The target was a DUF86 domain-containing protein from Alphaproteobacteria: MLSRTAHNALIDIRFNIALIEDFVWGFDFETFERELKTVYATTRALEIISEASRRLPDELKARHPGLLWKQMQSAGNRYRHNDDGVEASLIWRTAHDSLPPLMAVVEAELAAADLEGRQESTDP

The starting binder was a 113-residue nanobody: DVQLVESGGGLVQPGGSLRLSCAASESYYIDFMMAWYRQGPGEQRELVAVIKVLGGTEYADSVKGRFTISRDNAKNMVYLLMSNLRPEDTAVYYCNRAGKEPWGQGTQVTVSS

In silico complex, binder last:
Amino acid sequence: MLSRTAHNALIDIRFNIALIEDFVWGFDFETFERELKTVYATTRALEIISEASRRLPDELKARHPGLLWKQMQSAGNRYRHNDDGVEASLIWRTAHDSLPPLMAVVEAELAAADLEGRQESTDP
Amino acid sequence: DVQLVESGGGLVQPGGSLRLSCAASESYYIDFMMAWYRQGPGEQRELVAVIKVLGGTEYADSVKGRFTISRDNAKNMVYLLMSNLRPEDTAVYYCNRAGKEPWGQGTQVTVSS
């Protein structure tokens, strides 16, 4: 059973992935990198996802070895320290390549947690 | 598995109005970017309207000023209000999370005199 902290972290990740999908909708990379407000918003949402991933238990991460958890957890520091042009390329690739498999994991773990809660309704 | 159910379609005369509704089986689902698509006979599915997570909307040029997408998060519903309908709006209409599986069965709109 997921702790409240882990459950809330999964919810935060799901919401921020959905926000990034919204932010990048309608752009290609060339238009994205010129829209600084959108680059900054996407970057901040990625930082929130990175921070939330640190709150996930090792048992959960072990169920999903196909994800690069350590790279994800440390990525927020790179976003905050780097130059503009290089950051936009990294931000764009992360949003398009890394977030879809993460969302699949998040949705699966939340669905499993919901089923466990129902099966243990009489035993808090 | 999330299920999407569209309703509210029907036969209307040119110039008429309809309101389509979309229900999702999971409440969180319609908090995402949601869209209406349509598919006419022998045609590919095309995007009609989008409502973004934060409430912004976008429309295909062919429906601007006539169609309005909206969402009621408390009722877990997405809507498409269609006004001044034309025969070329005849199609099966689908609500969907930005082109991703799953798709519902859709609701038929037929505009004919």
């Amino acid at each position: 059973m997921l702790s409240r902290t882990a459950h809330n972290a999964l919810i935060d990740i799901r919401f921020n992935i959905a926000l990034i999908e919204d932010f990048v909708w309608g752009f290609d990379f060339e238009t994205f990198e010129r829209e600084l407000k959108t680059v900054y918003a996407t970057t901040r949402a990625l930082e929130i996802i990175s921070e939330a991933s640190r709150r996930l238990p090792d048992e959960l991460k072990a169920r999903h070895p196909g994800l690069l958890w350590k790279q994800m957890q440390s990525a927020g520091n790179r976003y905050r320290h780097n130059d503009d042009g290089v950051e936009a390329s990294l931000i764009w690739r992360t949003a398009h390549d890394s977030l879809p498999p993460l969302m699949a994991v998040v949705e699966a773990e939340l669905a499993a947690a919901d089923l466990e809660g129902r099966q243990e309704s009489t035993d808090p | 598995d999330v299920q999407l159910v569209e309703s509210g379609g029907g036969l209307v005369q040119p110039g008429g109005s309809l309101r389509l509704s979309c229900a999702a089986s999971e409440s969180y689902y319609i908090d995402f970017m949601m869209a209406w698509y349509r598919q006419g006979p022998g045609e590919q599915r095309e995007l009609v309207a989008v409502i973004k997570v934060l409430g912004g909307t976008e429309y295909a040029d062919s429906v601007k000023g006539r169609f309005t997408i909206s969402r009621d998060n408390a009722k877990n519903m997405v809507y498409l209000l269609m006004s001044n309908l034309r025969p070329e709006d005849t199609a099966v209409y689908y609500c969907n999370r930005a082109g991703k599986e799953p798709w519902g069965q859709g609701t038929q709109v037929t505009v004919s005199s």

The site was mostly helical. Target residues F15, A18 and L19 formed a hydrophobic patch among the charged R14, E21, D22 and E107, with W25 on an adjoining loop. The nanobody's CDR1 laid Y28 and F32 against target R14, its CDR2 covered target F15, L19 and D22, and R97 in CDR3 paired with target E107. Binder residues M33, L47 and V50 gathered around target W25.

Numbering is sequential along each chain, not an antibody scheme, and "the parent" means the best design so far. All structures and outcomes here were predicted by a structural model, so they are plausible but untested.

## Design 1: V50Q, E58R and K100L

Combining V50Q and E58R in CDR2 with K100L in CDR3 was predicted to be very harmful. V50 had rested against target W25, while E58 and K100 only grazed target W25 and E21, respectively. The model could not place this variant reliably. Polar glutamine may suit the tryptophan ring poorly, but its effect was not isolated.

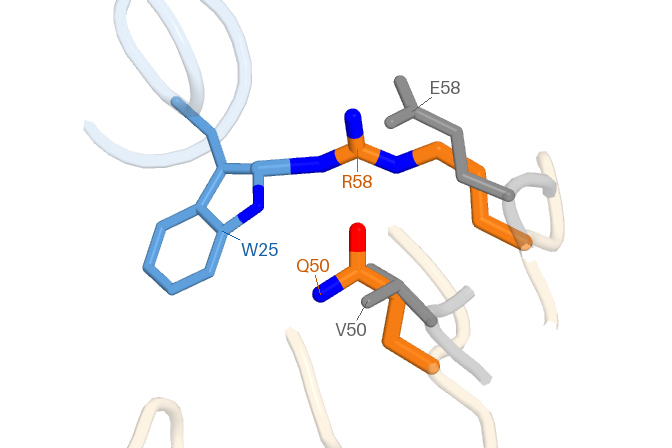
V50Q and E58R beside target W25, with old side chains in gray, new ones in orange and target residues in blue. Only one of the repeated predictions is pictured each time, with dashes for its possible hydrogen bonds; the text follows the consensus of the predictions, so the two can differ.

## Design 2: Y28M, F32Y and E58G

With Y28M, F32Y and E58G, the nanobody scored below the parent. Both CDR1 positions lost their packing against target R14, although Y32 still met target A18, and G58 made no lasting contact. Aromatic rings lie well against arginine, so losing that arrangement is one possible cause.

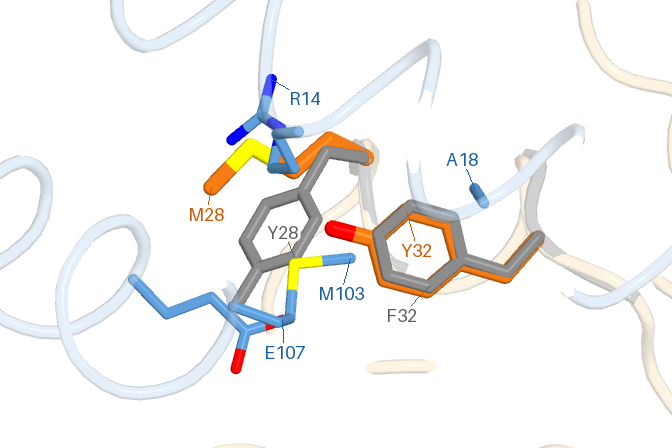
F32Y and Y28M with target R14, A18, M103 and E107.

## Design 3: L54F

L54F in CDR2 was predicted to be helpful, and this design became the parent. Phenylalanine leaned on target L19 as leucine had. Nearby, binder K52 gained a salt bridge to target D22 and a hydrogen bond to its backbone, suggesting that the benefit came partly from how the loop settled.

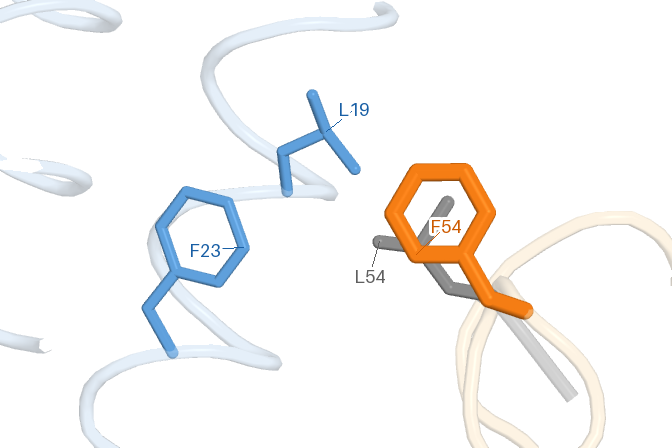
L54F with target L19 and F23.

## Design 4: V53H, E58M and A98Q

The design carrying V53H, E58M and A98Q was expected to be a weaker binder. H53 preserved valine's contacts with target L19 and D22. At target W25, M58 replaced a hydrogen bond with packing, and Q98 only brushed the ring that alanine had sat against. Binder K52 also lost its salt bridge, while R97 switched from target E21 to E107.

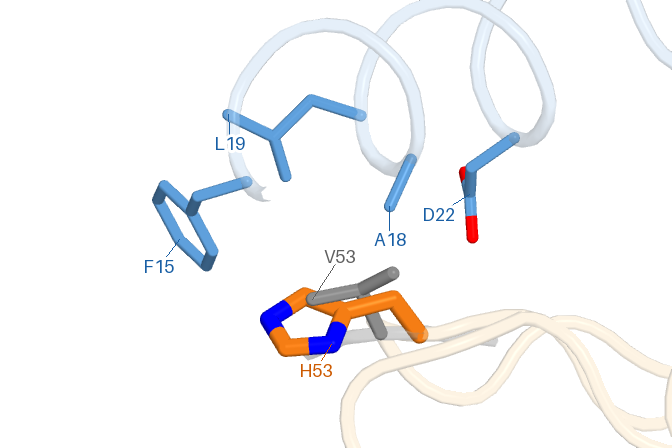
V53H with target F15, A18, L19 and D22.

## Design 5: V53F

V53F alone scored far below the parent. The ring kept the backbone hydrogen bond to target D22 but shifted its packing from target L19 and D22 to F15 and L19. Binder K52 lost its hydrogen bond, and A98 came away from target W25. Neighboring phenylalanines at 53 and 54 may have been too bulky for the loop to sit well.

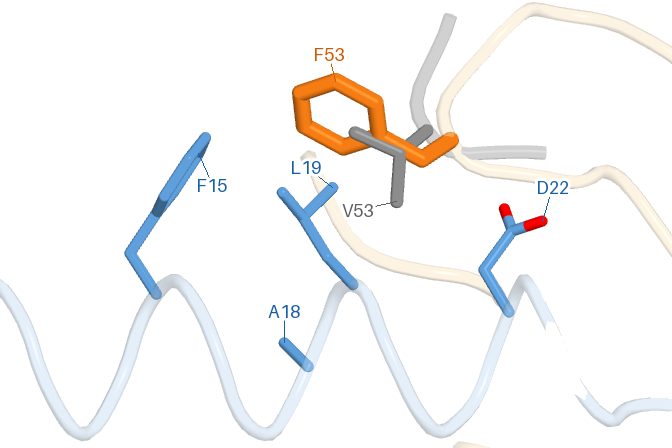
V53F with target F15, A18, L19 and D22.

## Design 6: K52P

K52P was predicted to be very harmful. Lysine had held target D22 through packing, a salt bridge and a hydrogen bond. Proline cannot supply those polar contacts and restricts the backbone, which might have distorted CDR2, though there was no trustworthy model of the complex to inspect.

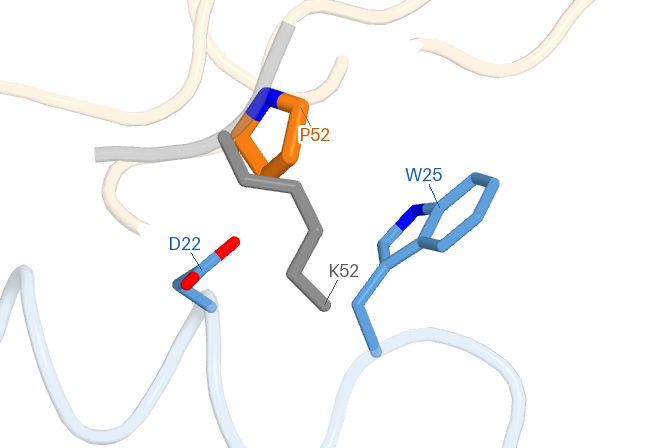
K52P with target D22 and W25.

## Design 7: V53I, F54L and K100L

Together, V53I, F54L and K100L scored below the parent. I53 added contact with target A18, but L54 no longer held steadily to target L19, and L100 hardly reached target E21, where lysine had packed. Binder A98 also left target W25. The losses apparently outweighed the added packing.

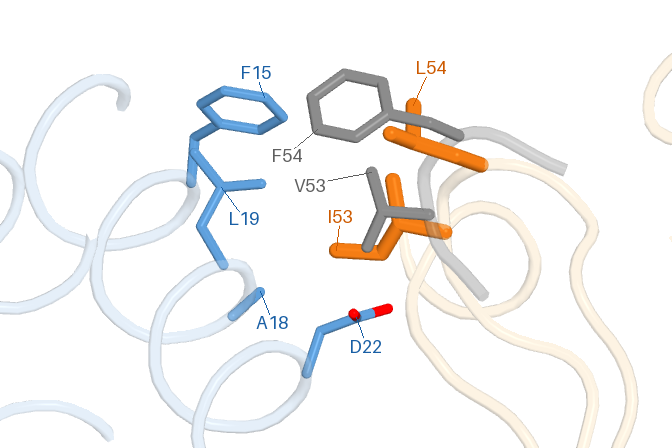
V53I and F54L with target F15, A18, L19 and D22.

## Design 8: A98R

A98R in CDR3 was expected to give a much weaker binder. Alanine had fitted against target W25, whereas the long arginine lay against target E21. Binder R97 traded that glutamate for target E107, and K52 lost both polar links to target D22. Together with design 4, this suggests that position 98 suits a small side chain.

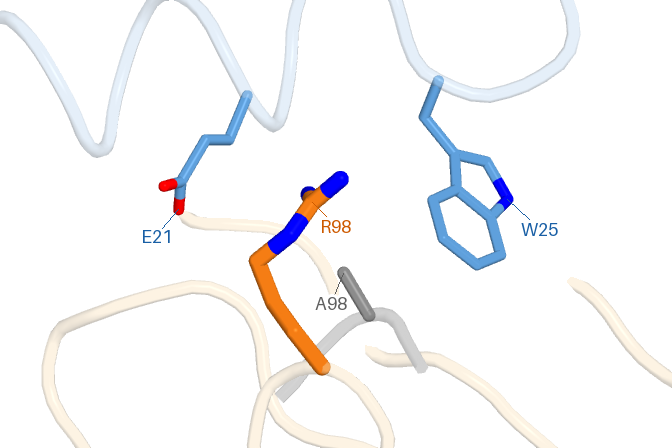
A98R with target E21 and W25.

## Design 9: Y28I

Y28I in CDR1 scored far below the parent. Isoleucine still touched target R14, and CDR3 gained salt bridges to target E21 and E107, although binder A98 lost its contact with target W25. A branched side chain may be a poor substitute for a flat ring here, but the contacts do not explain so large a drop.

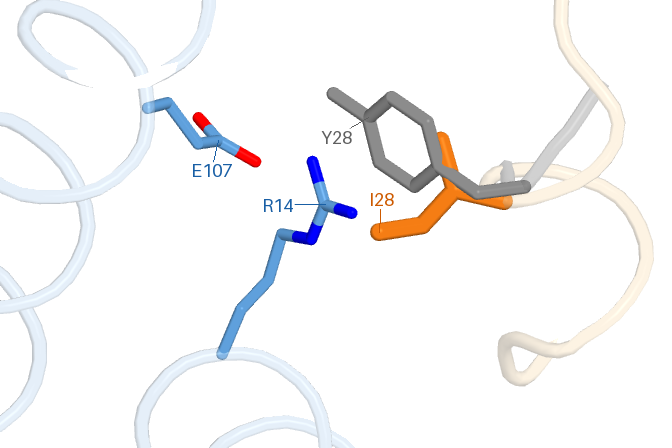
Y28I with target R14 and E107.

## Design 10: Y28R

The model predicted Y28R to be very harmful. Unlike tyrosine, arginine found no stable partner on the target. Binder K52 lost its hydrogen bond to target D22, and the CDR3 salt bridges rearranged. In this parent, the packing on target R14 seems to have been surrendered for too little in return.

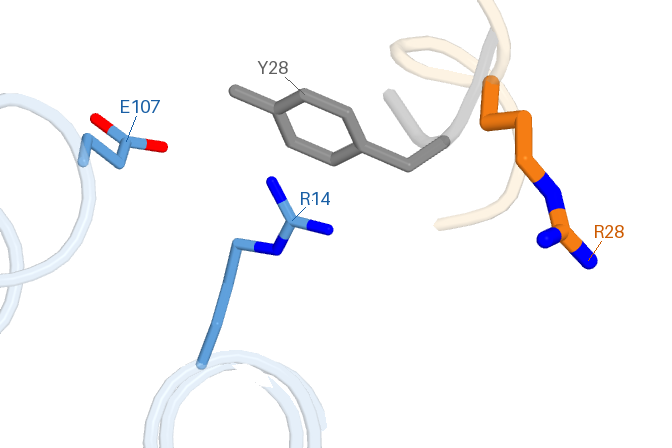
Y28R with target R14 and E107.

## Design 11: K52R

K52R was predicted to be harmless, scoring about level with the parent, and was not carried forward. Arginine reproduced lysine's interactions with target D22, as another long, positive side chain might. Its extra contact with target W25 brought no clear benefit.

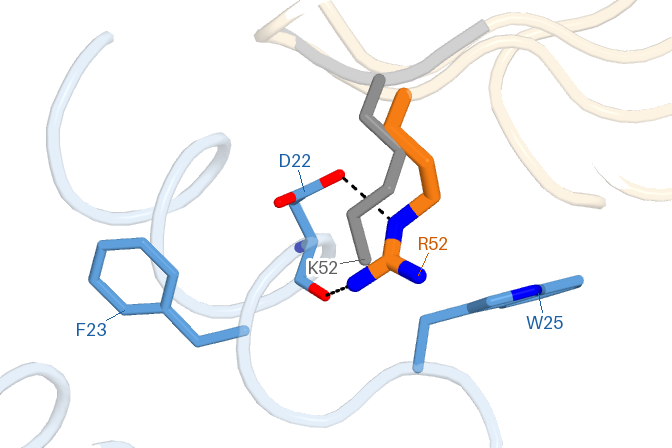
K52R with target D22, F23 and W25.

## Design 12: Y28R, V53F and F54L

The combination of Y28R, V53F and F54L scored above the parent and replaced it. F53 spread across target F15, A18 and L19, while the restored L54 touched target L19, and both made backbone hydrogen bonds to target D22. Binder F32 reached target M103, K52 exchanged its polar links for packing on target W25, and R97 moved from target E21 to E107.

Both Y28R and V53F had been predicted to be very harmful alone. A reasonable inference is that the smaller L54 gave F53 room to settle. R28 sat near the similarly charged target R14, and its own contribution was unclear.

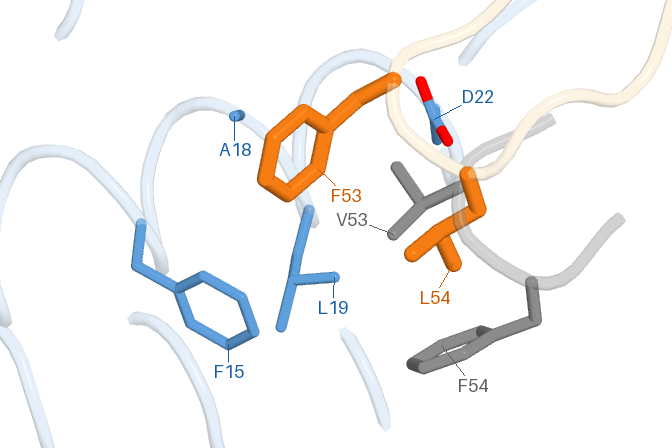
V53F and F54L with target F15, A18, L19 and D22.

## Design 13: V50R

With V50R, the nanobody was expected to be a much weaker binder. Valine had supplied a compact hydrophobic surface for target W25, and the arginine variant had no dependable placement. As with glutamine in design 1, a longer, polar side chain probably fitted this spot badly.

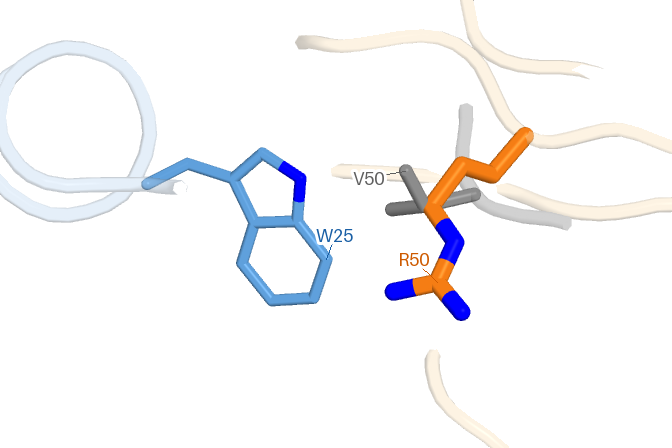
V50R with target W25.

## Design 14: M33L, F53I and E101K

M33L, F53I and E101K together scored far below the parent. In CDR1, M33 had spanned target E21, D22 and W25, but leucine reached only W25. I53 packed against target D22 in place of A18, and binder F32 and A98 lost target M103 and W25, respectively. Position 101 had no lasting contact in either form, so reduced packing is the likelier explanation.

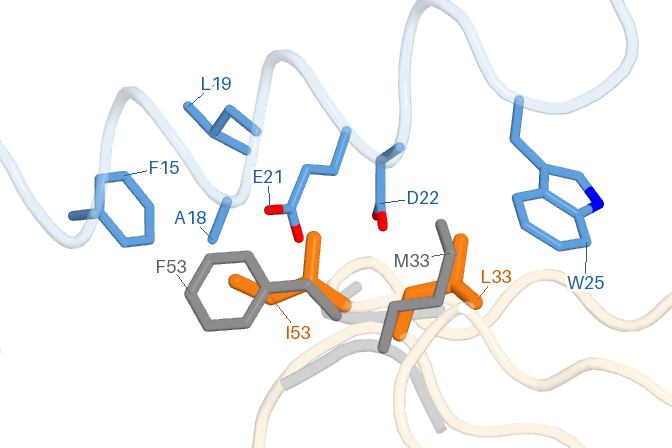
F53I and M33L with target F15, A18, L19, E21, D22 and W25.

## Design 15: F32S

F32S was predicted to be helpful and was carried forward. Serine gave up the ring's packing on target R14, A18 and M103, only skimming target R14 and E21. However, binder R28 and D31 both gained backbone hydrogen bonds to target R14, and the nearby positive charge was now binder R97 instead of R28. Removing the ring may have let the target's arginine reach the CDR1 backbone.

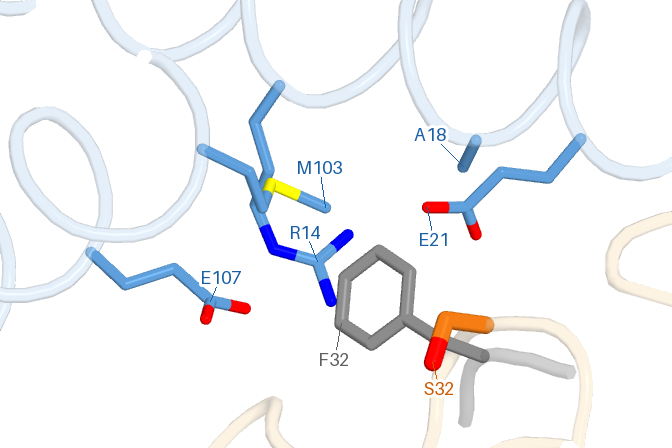
F32S with target R14, A18, E21, M103 and E107.

## Design 16: Y29F

Y29F in CDR1 scored far below the parent. Tyrosine had made only glancing contact with target R14, yet removing its hydroxyl cost the backbone hydrogen bonds from binder R28 and D31 to that residue. The hydroxyl may have supported the loop's shape, though the contacts do not show how.

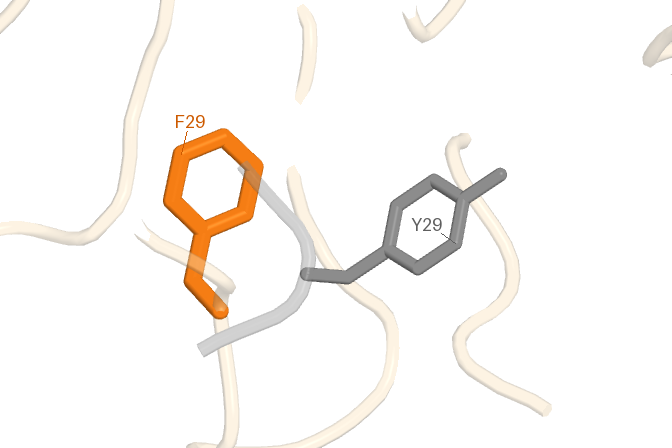
Y29F, with no target residue close enough to be drawn.

## The resulting nanobody

The best design overall was design 15: DVQLVESGGGLVQPGGSLRLSCAASESRYIDSMMAWYRQGPGEQRELVAVIKFLGGTEYADSVKGRFTISRDNAKNMVYLLMSNLRPEDTAVYYCNRAGKEPWGQGTQVTVSS

It differed from the start by Y28R, F32S and V53F, since position 54 had returned to leucine. It scored far above the starting nanobody, and its interface was predicted with confidence.

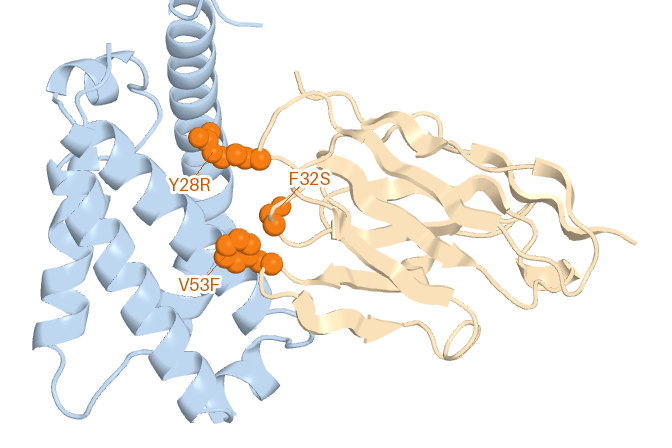
The final complex, with the target in pale blue, the binder in pale orange and side chains that differ from the start as orange spheres.

## What this target wants

The predictions favored hydrophobic cover for target F15, A18 and L19, with one phenylalanine across binder positions 53 and 54 rather than two. The best arrangement was F53 with L54, whose backbones both hydrogen-bonded to target D22. Beside them, position 52 accepted lysine or arginine in the parent tested, but not proline.

Around target W25, they favored retaining binder M33, L47, a compact V50 and a small A98, with E58 supplying a hydrogen bond. Long polar or charged side chains at 50 and 98 appeared only in designs that scored lower.

At target R14, the preferred CDR1 had a small serine at 32, kept Y29, and offered backbone hydrogen bonds from R28 and D31. Salt bridges joined binder R28, R97 and K100 to target D114, E107 and E21, respectively, although gaining a salt bridge often accompanied a lower score. R28 and F53 were favored only once combined with L54, so the predictions support keeping those three together.